Q: What surface of the target does this binder cover?

A: It covers a largely hydrophobic patch of helices and neighboring loops on a MULE transposase domain-containing protein from Bilateria. All structures and binding effects here are computed rather than measured.

Q: The target sequence is: MTRQLSEDALPESLPNPSHLARAANRRRQGNRPADPSDITFELAMDHIPDNFLVSDIQADESRHLIFSTPEQREILKDAKTWYSDATFRVVKSPFTQLFSVHAFVKRADEQVKQLPLAFALMSRRRKRDYKKVLWTIKQSLPGIKLKTIVLDFEAATWRAVRSVFGEEVTIKGCCFHWRQAVWRKADSLGLRMPYMTSGPVNTFIRHLLALPYLPAEHILLVVPTSICIC

The 84-residue minibinder starts as: SEEAMRELADILAELVPEAAKYLASKGYTAEEIMSLFSRIFKEDGDGLVFVLNVGDYTIRLRLIVREDDNGKITPEVDFDVERN

Each round makes replacements in the parent sequence, meaning the best design so far. Is R39S, in the binder's second helix, likely to strengthen binding?

A: No, it is predicted to weaken it. Binder R39 hydrogen-bonds to the backbone of target L211, L214 and P215 and rests against L211, L214 and A216. The variant cannot be placed reliably, but serine is presumably too short to reach that stretch. R39 stays.

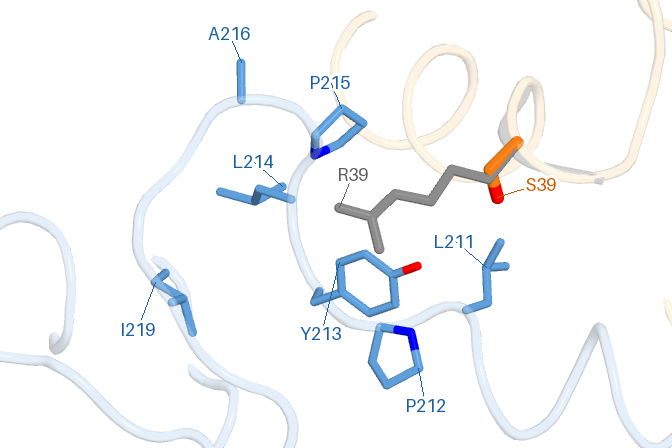
R39S beside target L211, L214, P215 and A216, with the old side chain gray, the new one orange and target residues blue. The close-ups each come from a single predicted structure, whose polar contacts are dashed; the text counts only contacts that most of the models share.

Q: What happens to binding if we go with L15Y, in the first helix?

A: Predicted binding gets much weaker. Binder L15 sits among target K185, A186 and L208. There is no trustworthy model of the tyrosine's position, though its larger ring and polar hydroxyl may fit poorly between these helical residues. L15 stays.

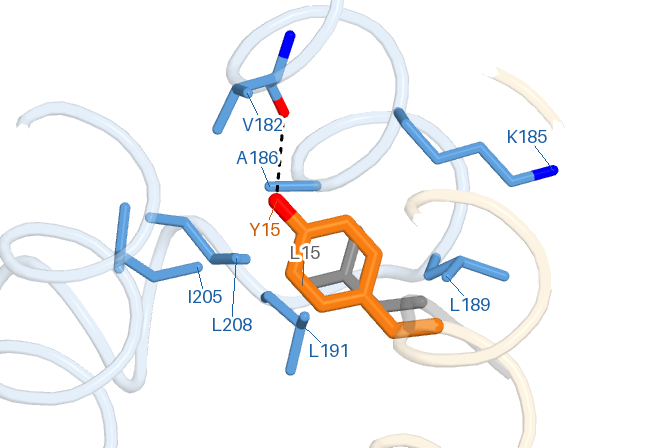
L15Y among target K185, A186, L189 and L208.

Q: Say whether F37V+I40Y, both in the second helix, hurts or helps binding.

A: It hurts badly in the prediction and is dropped. Binder F37 and I40 both touch target L208 and L211, and I40 also meets H207. Valine could leave a gap and tyrosine could crowd its neighbors, but the new arrangement is uncertain and neither replacement can be blamed alone.

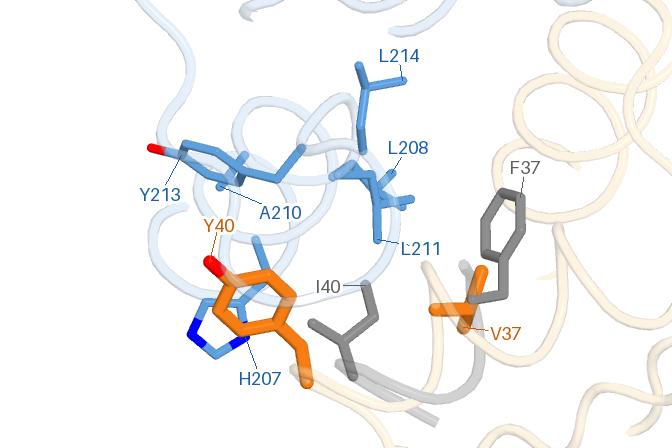
F37V+I40Y near target H207, L208 and L211.

Q: Gain, loss or no change from Y22E+L61F?

A: A predicted loss, so the parent sequence stands. Binder Y22, in the first helix, lies against target H177, W178 and A181, while L61, in the third strand, touches target F204. The variant has no dependable bound structure. Trading an aromatic face for a charge may be costly, though the bulkier F61 could also contribute.

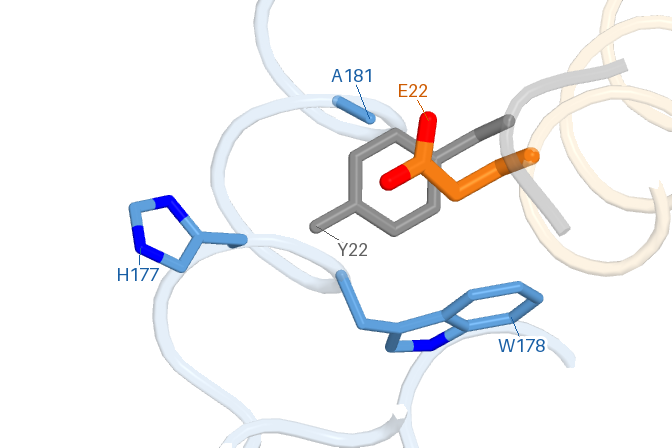
Y22E beside target H177, W178 and A181.

Q: Does L12K+E14Y, in the first helix, compromise recognition of the target?

A: Yes, predicted recognition is severely compromised, and neither replacement is kept. Binder L12 contacts target L191 and F204, and E14 contacts target L189. Putting lysine's charge into hydrophobic surroundings is a plausible cause, but the new contacts are uncertain and the tyrosine's effect is not separated out.

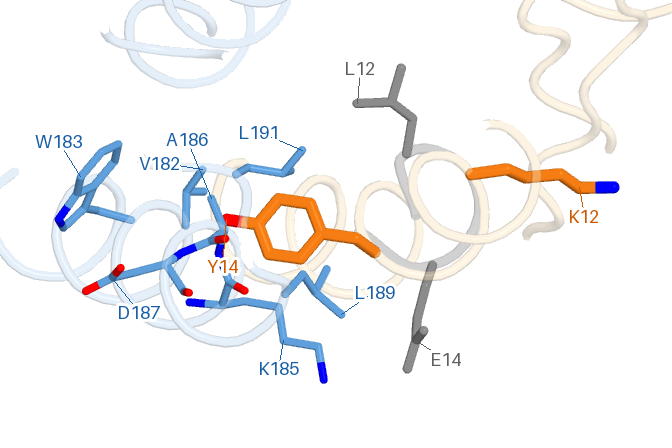
L12K+E14Y laid onto the parent's pose, near target K185, L189 and L191.

Q: Is A19F+L52H likely to strengthen binding?

A: No, it is expected to weaken it greatly. Binder A19, in the first helix, faces target W178 and L208, and L52, in the second strand, touches target P200. With no reliable placement, one can only suggest that the rigid ring fits badly or that histidine is too polar for its site. The parent sequence stands.

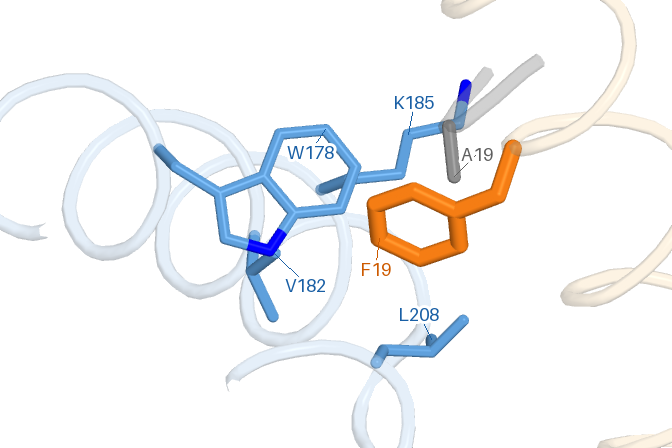
A19F among target W178, V182, K185 and L208.

Q: What happens to binding with I11K+A19M, both in the first helix?

A: It improves in the prediction, and this becomes the parent sequence. Where binder A19 touches target W178 and L208, M19 reaches W178, A181 and V182. Binder K11 keeps isoleucine's contact with target L191 but not, in this model, with L189. Elsewhere, binder L8, L15 and L52 pick up target P194, L191 and V201 respectively, while Y22 loses H177. Flexible methionine may fill space that alanine leaves empty, although the gain belongs to the pair.

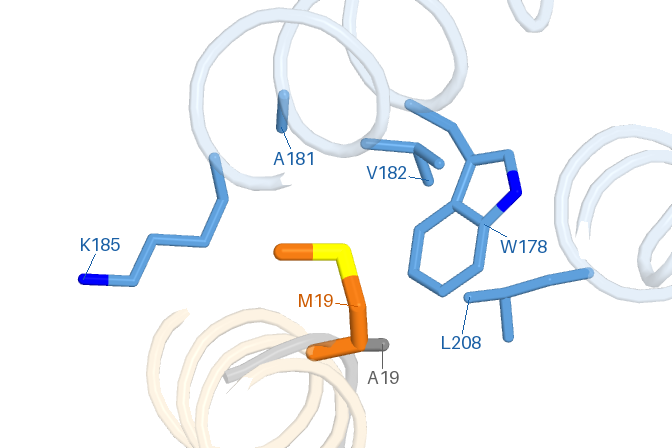
A19M beside target W178, A181, V182 and L208.

Q: Does Y28W, in the loop between the binder's helices, hurt or help?

A: Neither, as computed binding is about the same. Binder Y28 touches target F153 and A155. Tryptophan keeps both, adds W158 and hydrogen-bonds to the backbone of F153, a residue that binder Y22 and K26 now also touch. The extra contacts bring no clear benefit, so the parent sequence keeps Y28.

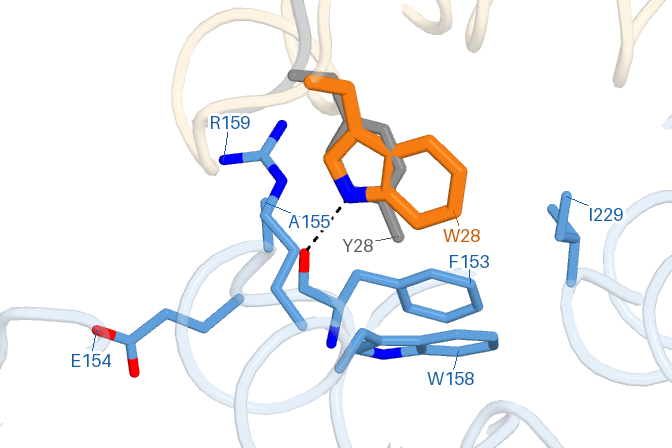
Y28W near target F153, A155 and W158.

Q: Gain, loss or no change from Y28W+L36M?

A: A predicted gain, and both are carried forward. In the second helix, binder L36 only grazes target L211, whereas M36 settles against it. Binder W28 contacts target A155 and W158, in place of tyrosine's F153 and A155. Since Y28W alone is neutral, methionine appears to make the difference, perhaps through its longer reach. Whether it needs W28 alongside is unknown.

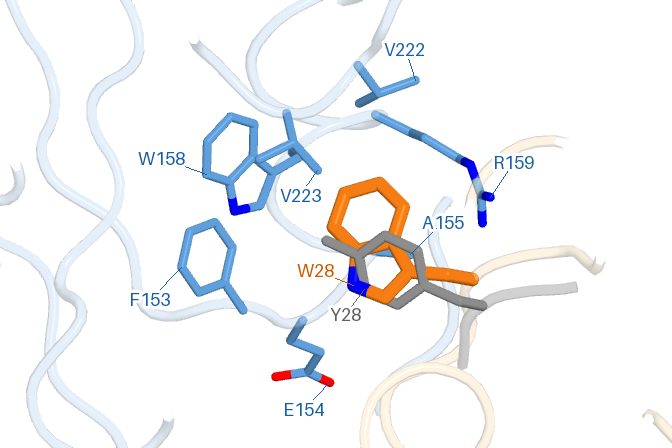
Y28W with target F153, A155, W158 and R159.

Q: Does L23S, in the first helix, compromise recognition?

A: No, predicted recognition improves, and S23 joins the parent sequence. Binder L23 leans on target W178, while serine touches F153 instead. Binder M19 gains target L208, W28 gains E154 and M36 gains F153, though I40 loses L208. The smaller side chain may let its neighbors seat more closely.

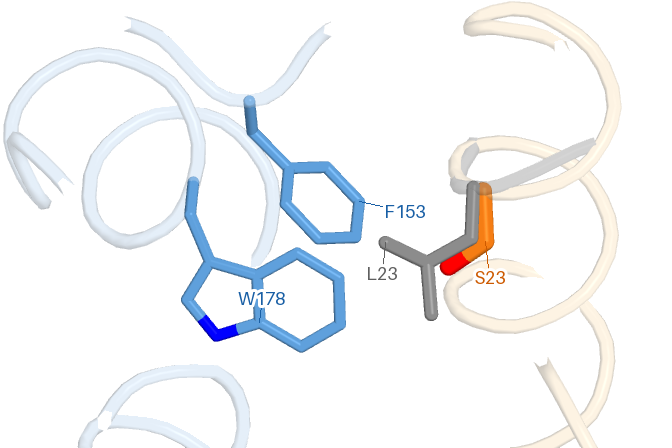
L23S beside target F153 and W178.

Q: Is W28Y+M36A likely to strengthen binding?

A: No, the prediction is weaker binding, so W28 and M36 stay. Binder M36 touches target F153, W178, L211 and P212, while alanine meets only Y213. Binder Y28 keeps most of tryptophan's partners, exchanging target P224 for Y213 and L214. Lost methionine packing is a reasonable explanation, but the pair does not isolate it.

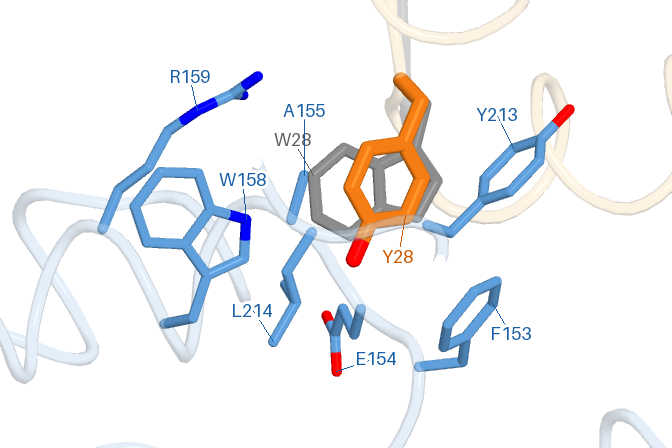
W28Y among target F153, W158, Y213 and L214.

Q: What happens if we go with L15F+M36H?

A: Modelled binding gets weaker, and the pair is set aside. Binder F15 keeps leucine's partners and adds target V182, L189 and I205, and binder E18 forms a salt bridge with target K185. However, binder H36 lacks methionine's contacts with target W178 and P212, M19 loses L208, and Y22 and S23 lose F153. The ring at 15 may displace neighboring packing, or histidine may suit its hydrophobic site poorly.

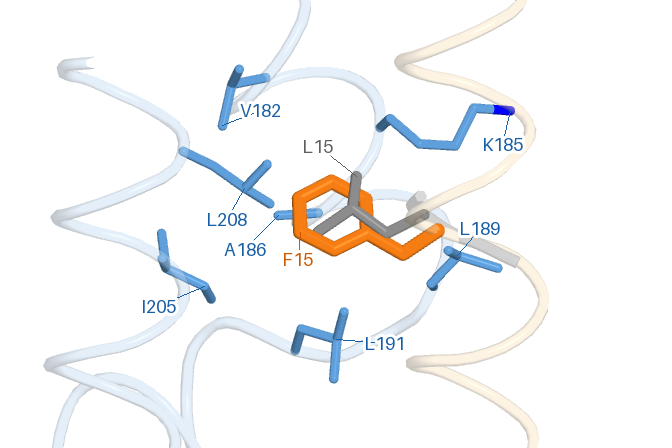
L15F among target V182, L189, I205 and L208.

Q: Say whether S23N+F37L hurts or helps.

A: It hurts greatly in the prediction, so neither is kept. Binder N23 gives up target F153 and only brushes W178. Binder L37 scarcely reaches target L211, whereas phenylalanine covers both L208 and L211. Binder K11, M19 and Y22 also lose contacts, though I40 regains target L208. Both sites seem to loosen, and their shares of the loss are unclear.

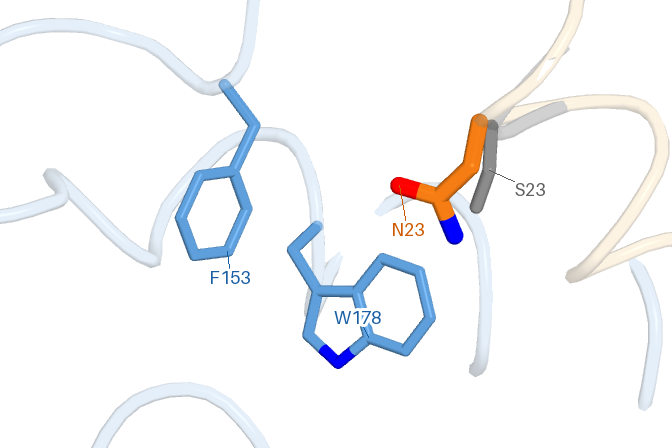
S23N beside target F153 and W178.

Q: Gain, loss or no change from Y22F+W28Y?

A: A computed loss, leaving the parent sequence unchanged. Binder F22 retains target F153, W178 and A181 and adds H177. Binder Y28 trades target W158 and P224 for V222 and V223, and the backbone of binder G27 loses its hydrogen bond to target R159. The loop may be less well seated, but removing Y22's hydroxyl could matter too.

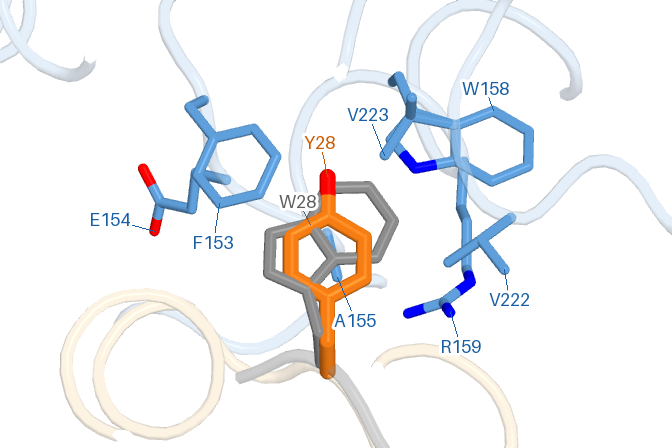
W28Y near target W158, R159, V222 and V223.

Q: Does S23T+F50Y compromise recognition?

A: Yes, predicted recognition suffers, and the pair is dropped. In the second strand, binder Y50 keeps phenylalanine's contact with target F204 and adds packing and a hydrogen bond with H207. Binder T23 still touches target F153, but Y22 loses F153, M36 loses W178 and F37 loses L208. Either added group may shift the packing enough to outweigh the new bond.

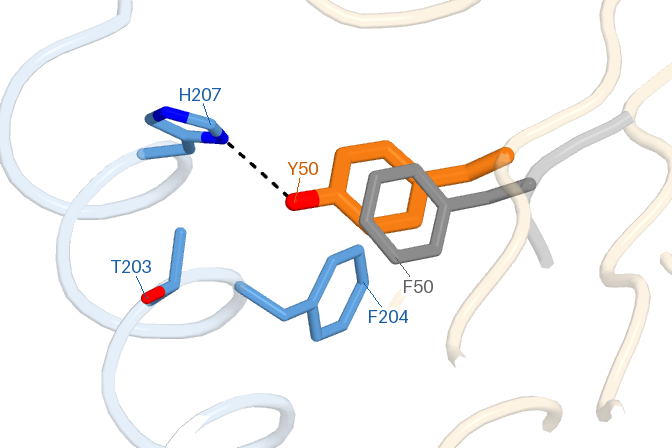
F50Y beside target T203, F204 and H207.

Q: Which design comes out best overall?

A: The one carrying I11K+A19M+L23S+Y28W+L36M. It is predicted to bind far better than the start, with a confidently modelled interface. Its sequence is: SEEAMRELADKLAELVPEMAKYSASKGWTAEEIMSMFSRIFKEDGDGLVFVLNVGDYTIRLRLIVREDDNGKITPEVDFDVERN

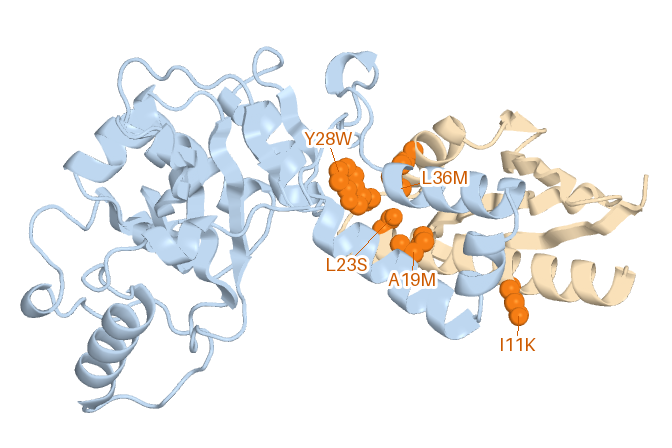
The whole final complex, with the target pale blue, the binder pale orange and side chains that differ from the start as orange spheres.

Q: What does this target want from a binder?

A: The predictions favor closely fitted hydrophobic side chains over the target's helices. Binder L12, L15, F37 and I40 cover the area around target L191, F204, L208 and L211, while the strands supply nonpolar contacts to P200 and F204. The favored design has flexible methionines at 19 and 36 and an aromatic Y22 around target W178, with a small serine at 23 beside target F153. K11 and W28 belong to that design, but neither shows a benefit alone.

They also favor a long arginine over serine at binder 39, near target L214, and the best model holds target R159 through a salt bridge with binder E32 and a hydrogen bond to the G27 backbone.

The clearest thing to avoid is tyrosine at binder 15. Evidence from pairs also counts against charge at 12 or 22, phenylalanine at 15 or 19, asparagine or threonine at 23, alanine or histidine at 36, smaller residues at 37 and tyrosine at 40. Added contacts alone do not ensure better predicted binding, especially when neighboring packing is lost.